The starting design was a nanobody set against the N-terminal helix of the bacterial hydrogenase maturation factor HypA. All structures and outcomes described here were predicted by a model, and none was measured. Residues are numbered sequentially along each chain, not by an antibody scheme.

Target: MHELSIVSGIVESVLDFVEAREIKKVLGVRLAVGELTHLEIEQLQFCYTALVEQTAVQGSTLEVDVVPARVSCPHCLYEGLPKYWEDALSMAPVPTLQCPQCGKATEATQGHECAIKTIKYVT

Starting binder: EVQLVESGGGLVQPGRSLTLSCAASGSISPLDVMGWYRQAPGKQRELVAAIAKGVTDYADSVKGRFTISRDNAKNSIYLQMNSLRPEDTALYYCARIATFGNPYDYWGQGTQVTVSS

A model of the two together, with the target as the first chain:
């Protein structure tokens, strides 16, 4: 559900960026996405391709940099990577907020990011 | 400013269908993400379906049963609800959904859907 809203806002931001400048072509957009967002990268890219059709940024690509989750445990003072859920049905390990040292709930210090890092373009 | 008016709610038996309509007044861009939220009593509002430029997305609980559509000529958004269940009972809102870089939401007054024997 979030992928469409995120990508729509990204496309609007890029179009505003282009409109304010004399840019001939946008080649791509690089997005930072935290592991704890649980956003589907391929869905983000699908939505991007579909939403840029018939716009000034048609033909540009969306690249996604995954930002690893990091946690802080208030119980045992651990700081670092969270415990990952190992599910044979998943394509990749799923980060949890579980402390790998004591097993109790942690607070995320990194992993909720969703921001444009760069826009690649030709003038 | 945009005003959104929902209609089409009612009382229906389980397994039946309803179509909700949302008429928008004011400027709606094709890139605006439009959608339907619902709120059951004592629950938080949840996003049910969203659409932008013909790209659609749905909550898992309604996939395969609900279809969102948009008629740009009528400046209207629709929600076709099939195979209704008692748990679909809620106040349904048409909305322009806040997006990355656009913090404003617009909401209608809602239309009640009640699924009960």
């Amino acid at each position: 559900m979030h992928e469409l809203s995120i990508v729509s806002g990204i496309v609007e931001s890029v179009l505003d960026f282009v409109e304010a400048r004399e840019i001939k072509k946008v080649l791509g957009v690089r997005l930072a996405v935290g592991e704890l967002t649980h956003l589907e990268i391929e869905q983000l890219q699908f939505c991007y391709t579909a939403l840029v059709e018939q716009t000034a940024v048609q033909g540009s690509t969306l690249e996604v940099d995954v930002v690893p989750a990091r946690v802080s445990c208030p119980h045992c003072l651990y700081e670092g990577l969270p415990k990952y859920w190992e599910d044979a049905l998943s394509m990749a390990p799923v980060p949890t907020l579980q402390c790998p040292q004591c097993g109790k709930a942690t607070e995320a210090t990194q992993g909720h990011e969703c921001a444009i890092k760069t826009i690649k373009y030709v003038t | 400013e945009v005003q959104l008016v929902e209609s089409g709610g009612g009382l229906v038996q389980p397994g039946r269908s309803l179509t909700l309509s949302c008429a928008a007044s004011g400027s709606i861009s094709p890139l605006d993400v439009m959608g339907w939220y619902r709120q059951a009593p004592g629950k938080q509002r949840e996003l049910v379906a969203a659409i932008a430029k013909g790209v659609t997305d749905y909550a898992d609980s309604v996939k395969g049963r609900f279809t969102i559509s948009r008629d740009n000529a009528k400046n209207s958004i629709y929600l076709q609800m099939n195979s209704l269940r008692p748990e679909d009972t809620a106040l349904y809102y048409c909305a322009r959904i806040a997006t990355f870089g656009n913090p404003y939401d617009y909401w209608g007054q809602g239309t009640q859907v009640t699924v009960s024997s």

The binder's Val33, Ala52 and Val55 surrounded target Leu4, while its Leu47 and Asp57 met target Met1. In CDR1, Leu31 lay against target Val11 and Glu12. In CDR2, Lys53 hydrogen-bonded to the target backbone at Leu51 and Glu53, and in CDR3, Phe100 covered target Gly9, Ile10 and Ala115. Each design was compared with the reference, the best design up to that point.

## Design 1

M34L/T99R/F100Y/N102R mainly altered CDR3. Besides Phe100, it replaced Thr99, which rested on target Ser5, Asn102, which grazed target Glu12, and Met34, which had no lasting contact. Predicted affinity rose, and this design became the reference.

Both arginines formed salt bridges with target Glu12, and Arg99 also hydrogen-bonded to target Ser8. Tyr100 kept the old ring's contacts. Charge pairing probably helped, although no mutation was tested alone.

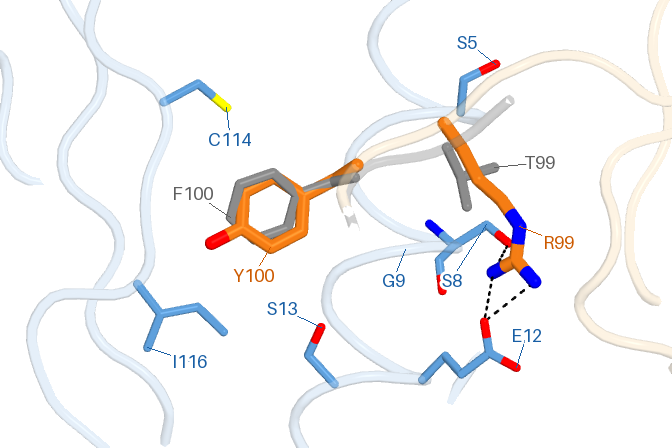
F100Y and T99R, with old side chains in gray, new ones in orange and target residues, including Ser8, Gly9 and Glu12, in blue. Each close-up shows one of several predicted models, with close polar atoms joined by dashes; the text counts only contacts that most of the models share.

## Design 2

S29T added a methyl group to a CDR1 serine with no stable target contact. The model suggested that this hindered recognition, and it was set aside. Thr29 found no partner either, so the contacts left the loss unexplained.

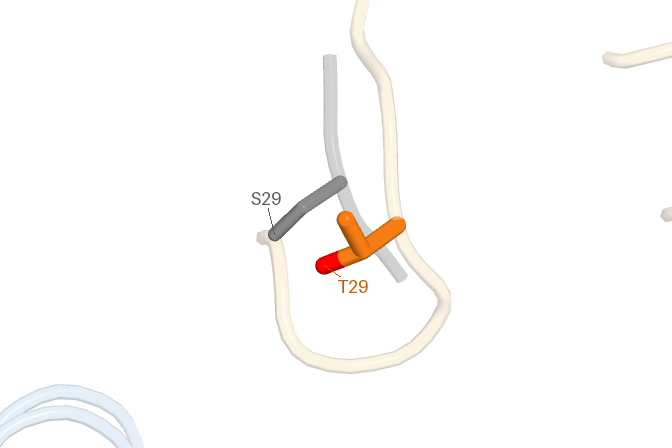
S29T, with no target residue near enough to draw.

## Design 3

S29T/D32S/Y104E combined that mutation with two others, all at positions then lacking steady contacts. Binding was predicted to be tighter, and all three were carried forward.

Thr29 now hydrogen-bonded to target Glu12, and binder Arg102 gained a salt bridge to target Asp16. Removing the binder's Asp32 may have eased the approach to this acidic patch, letting Thr29 make a bond it had lacked before.

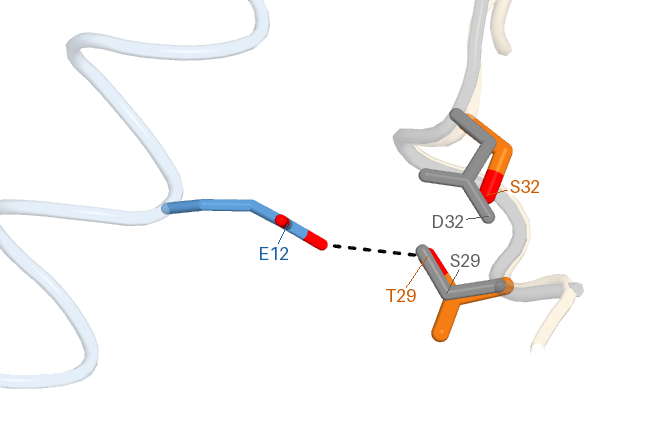
S29T and D32S with target Glu12.

## Design 4

D57E/R99V/Y100V/R102S replaced the aspartate bonded to the backbone of target Met1, both salt-bridging arginines and the ring over target Gly9. The computed effect was unfavorable.

Glu57 reached target Leu4, but the salt bridges vanished and Val100 touched only target Ile6. The shorter CDR3 side chains probably gave up both charge pairing and buried surface.

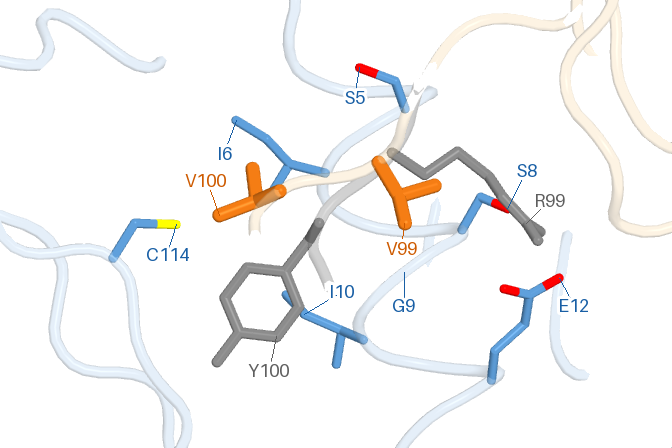
Y100V and R99V near target Ser5, Ile6, Gly9 and Glu12.

## Design 5

L31D/D57L/A98M changed one residue in each CDR. Leu31 had lain against target Val11, Glu12 and Leu51, Asp57 had held target Met1, and Ala98 had brushed target Ser5. The variant was predicted to lower affinity sharply.

It could not be placed reliably, so its contacts were unknown. A carboxylate beside target Glu12 and a lost hydrogen bond to target Met1 were both plausible costs.

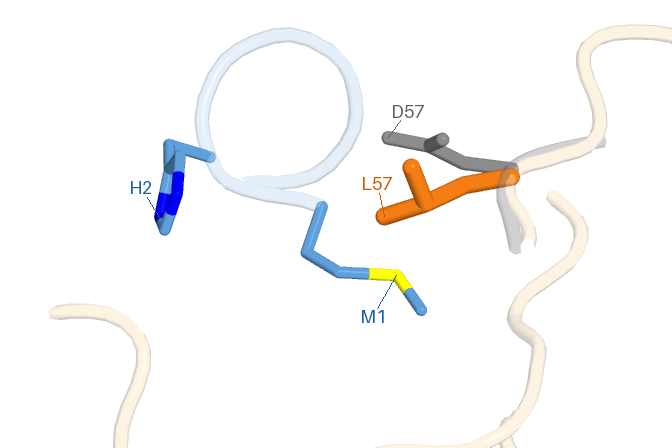
D57L, laid onto the reference pose, beside target Met1 and His2.

## Design 6

D105Q neutralized a CDR3 aspartate that made no persistent contact. Modelled affinity rose, and the mutation entered the reference.

Gln105 made no persistent contact either. Less negative charge may have suited the acidic target helix, but no direct interaction accounted for the gain.

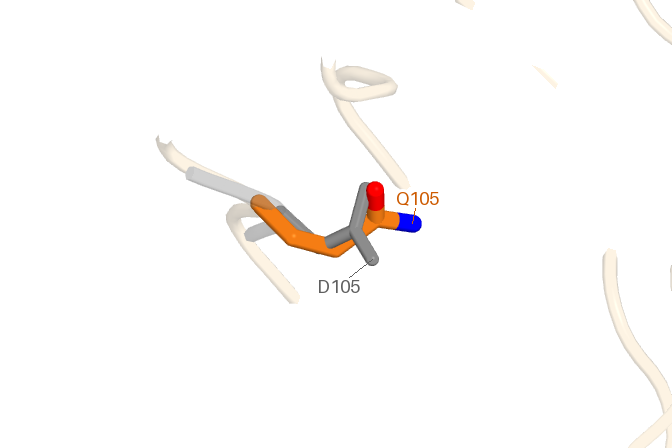
D105Q, with no target residue close enough to show.

## Design 7

L31T put a small polar residue where leucine had met target Val11, Glu12 and Leu51. The model indicated poorer recognition.

Thr31 kept the backbone hydrogen bond to target Ser8 and added a bond to target Glu12, but lost the leucine's packing. Binder Tyr100 also lost its backbone bond to target Ser5. The new polar contact apparently could not repay these losses.

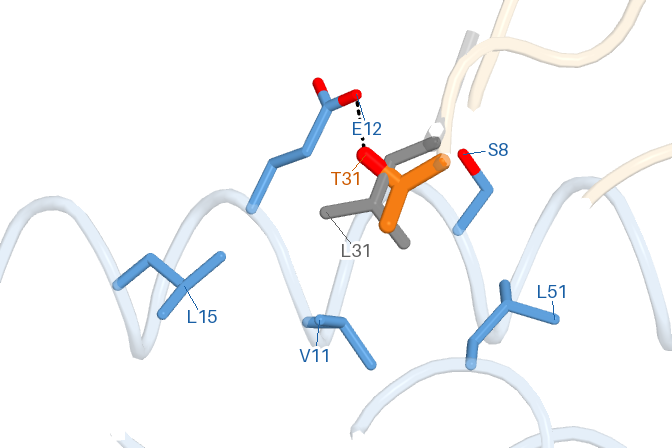
L31T among target Ser8, Val11, Glu12, Leu15 and Leu51.

## Design 8

R99T/Y100F/Q105D restored three starting residues. Arg99 had engaged target Ser5, Ser8 and Glu12, Tyr100 had spanned the target's helix and its Cys114 to Ile116 strand, and Gln105 had no regular partner. Binding was predicted to be weaker.

Thr99 offered target Glu12 a hydrogen bond in place of a salt bridge, and Phe100 touched only target Gly9 and Ile10. Any of the three reversions could have contributed.

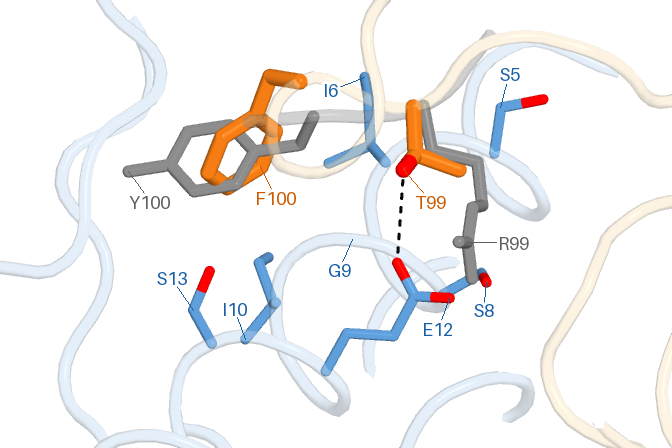
Y100F and R99T along target Ser5, Gly9, Ile10 and Glu12.

## Design 9

A52L enlarged a CDR2 alanine that sat against target Leu4. The predicted effect was strongly unfavorable.

Leu52 reached target Leu51 as well as Leu4, but binder Leu31 lost its own contact with Leu51, and binder Arg99 and Tyr100 each lost a helix contact. The extra bulk probably wedged a close-fitting interface apart.

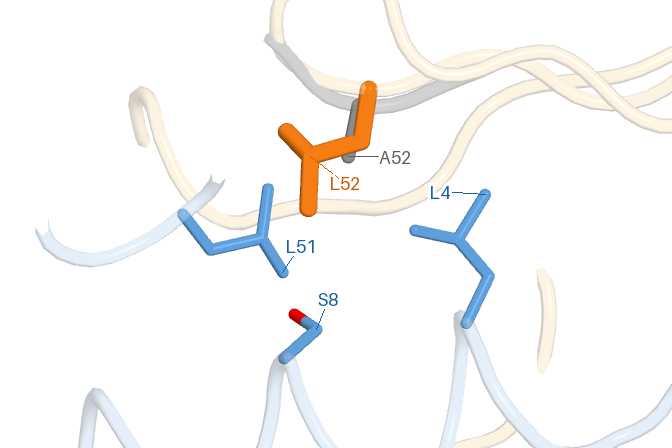
A52L beside target Leu4, Ser8 and Leu51.

## Design 10

Y100F removed only the hydroxyl of Tyr100, a residue that had hydrogen-bonded to the target backbone at Ser5 and Ile116. The variant was predicted to roughly preserve affinity, and the reference kept tyrosine.

Phe100 lost both bonds yet still covered target Ile6, Gly9, Ile10 and Cys114 to Ile116. Ring packing therefore seemed to matter most, which pointed to positions 99 and 105 for the loss in design 8.

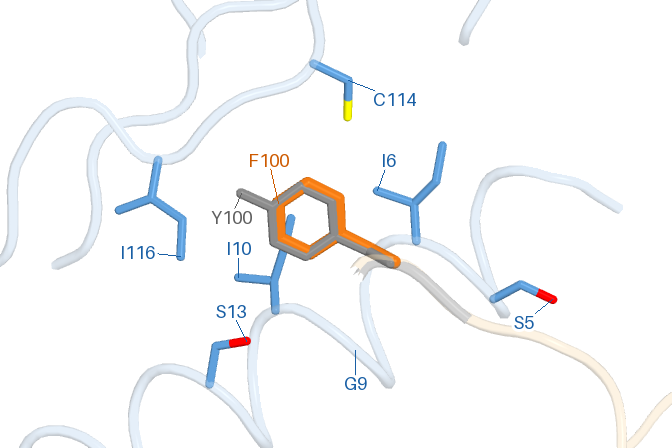
Y100F with target Ile6, Gly9, Ile10, Cys114 and Ile116.

## Design 11

A50L/I51M/Y100R replaced that ring and two CDR2 residues that only skimmed target Leu4. Predicted affinity fell steeply.

No dependable binding pose emerged. A charge in the largely nonpolar ring site, crowding near target Leu4, or both could have been responsible.

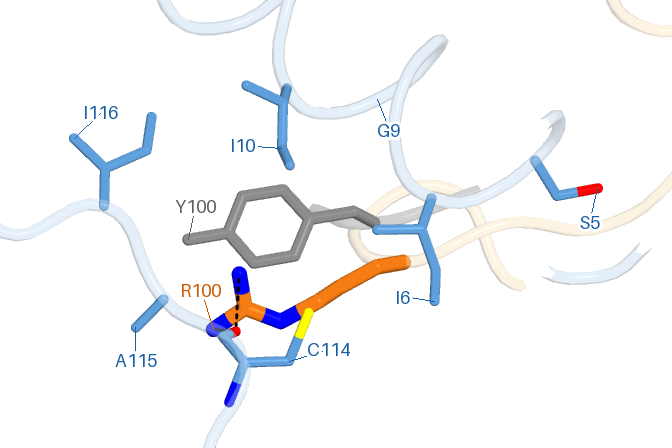
Y100R with target Ile6, Gly9, Ile10 and Ala115.

## Design 12

G54T/T56I/R99T/Q105D changed three residues without steady contacts, along with Arg99, a partner of target Glu12. The model suggested that recognition suffered.

Thr54 scarcely reached target Ala50, and Thr99 again traded the salt bridge for a hydrogen bond. As in design 8, binder Thr29 let go of target Glu12, making the shared R99T/Q105D pair the likeliest cause.

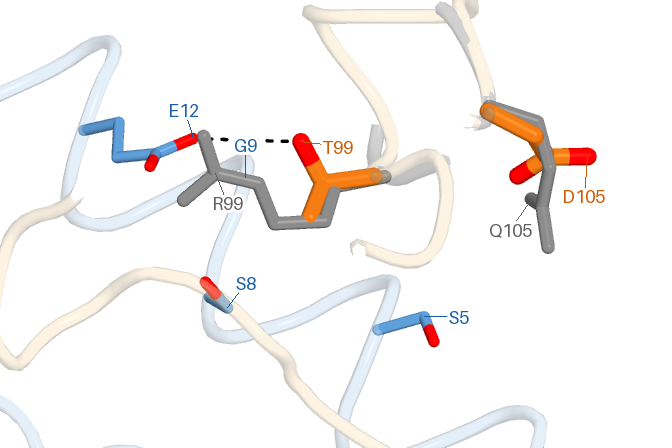
R99T and Q105D, shown with target Ser5, Ser8, Gly9 and Glu12.

## Design 13

T29A/R99I/Y100R/R102Y replaced three polar partners of target Glu12 and the ring over target Gly9. Binding was predicted to be much weaker.

The model found no trustworthy pose. Y100R had now appeared in two large losses, though never alone, and removing both salt bridges probably cost something too.

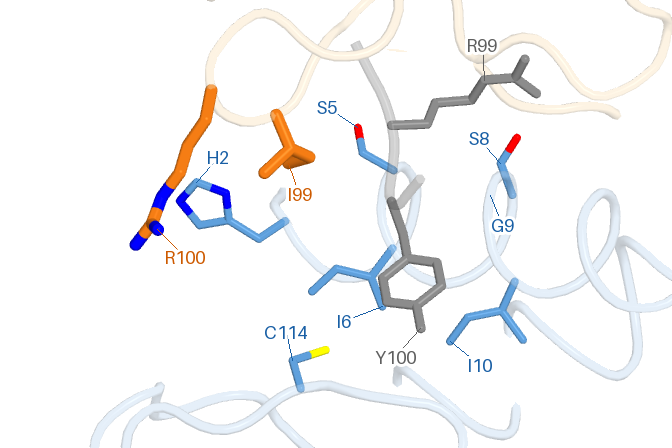
Y100R and R99I, laid onto the reference pose, near target Ser5, Ser8, Gly9 and Ile10.

## Design 14

A50W introduced an indole where alanine had lightly touched target Leu4. The modelled effect was unfavorable.

Trp50 only grazed target His2 and Ser5, while binder Asp57 lost both its hydrogen bond and its packing with target Met1. The large ring seemed to disturb the target's N-terminus while offering little in return.

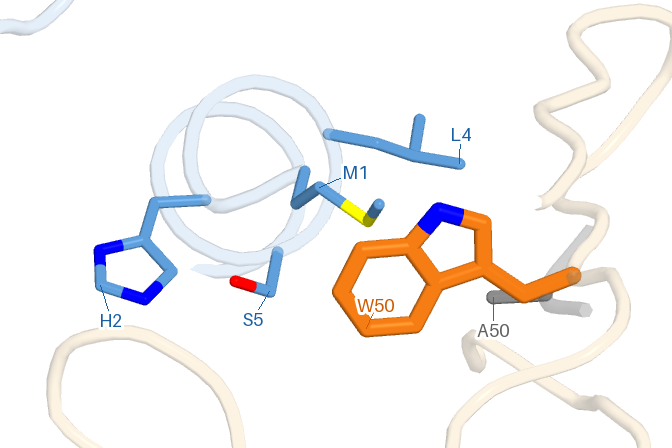
A50W near target Met1, His2, Leu4 and Ser5.

## Design 15

K53Y/D57H/A98Y introduced three aromatic residues. Lys53 had bonded to the target backbone at Leu51 and Glu53, Asp57 had done so at Met1, and Ala98 had just reached target Ser5. The prediction classed the variant as strongly affinity-lowering.

Without a reliable pose the cause remained uncertain, although lost hydrogen bonds and added bulk were reasonable suspects.

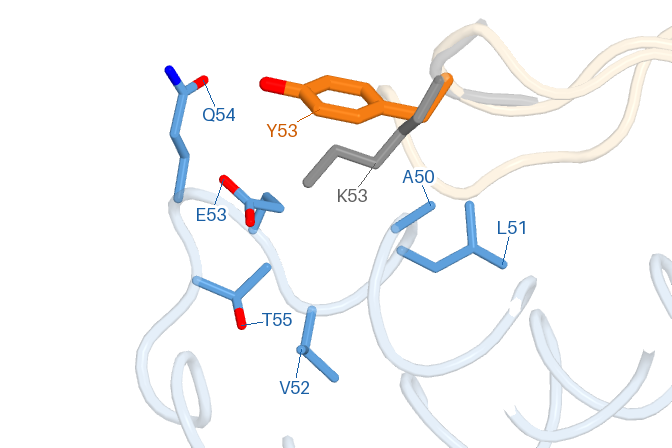
K53Y, laid onto the reference pose, beside target Ala50 to Thr55.

## Design 16

A98R/R99D/Y100F changed three consecutive CDR3 residues, which had respectively brushed target Ser5, paired with target Glu12 and covered target Gly9. Predicted affinity dropped far below that of the reference.

Arg98 gained nothing and Asp99 touched only target Ser5, while Phe100 kept most of the ring contacts. Even the unchanged binder Arg102 lost both salt bridges. Charge reversal beside the acidic helix was the most likely explanation, though it was not isolated.

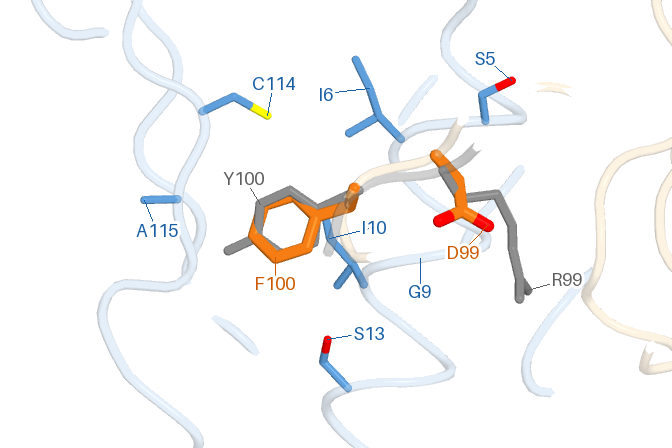
Y100F and R99D near target Ser5, Gly9, Ile10 and Ala115.

## What the target favors

Design 6 was the best overall, carrying S29T/D32S/M34L/T99R/F100Y/N102R/Y104E/D105Q. It was predicted to bind far better than the starting design, with moderate confidence in the modelled interface.

Final binder: EVQLVESGGGLVQPGRSLTLSCAASGSITPLSVLGWYRQAPGKQRELVAAIAKGVTDYADSVKGRFTISRDNAKNSIYLQMNSLRPEDTALYYCARIARYGRPEQYWGQGTQVTVSS

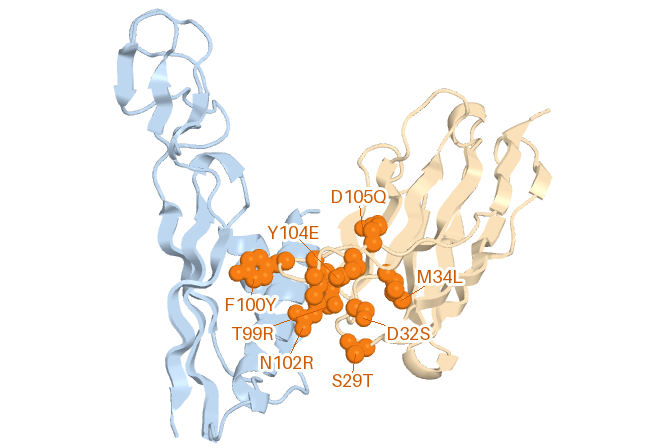
The final complex, with the target in pale blue, the binder in pale orange and side chains that differ from the start as orange spheres.

The predictions favored a binder that met target Glu12 and Asp16 with arginines at positions 99 and 102, and laid an aromatic ring at 100, either tyrosine or phenylalanine, over target Gly9 and the neighboring strand. They preferred leucine at binder position 31 to cover target Val11 and Leu51, and small residues at 50 and 52 to leave room for target Leu4. Binder Lys53 and Asp57 supplied hydrogen bonds to the target backbone, although neither was varied alone, and Thr29 was favored only in combination.

The predictions argued against extra bulk around target Leu4 and against trading the packing of binder Leu31 for a hydrogen bond. On the less direct evidence of combined mutations, they also disfavored acidic residues facing target Glu12 and a small or charged side chain at binder position 100.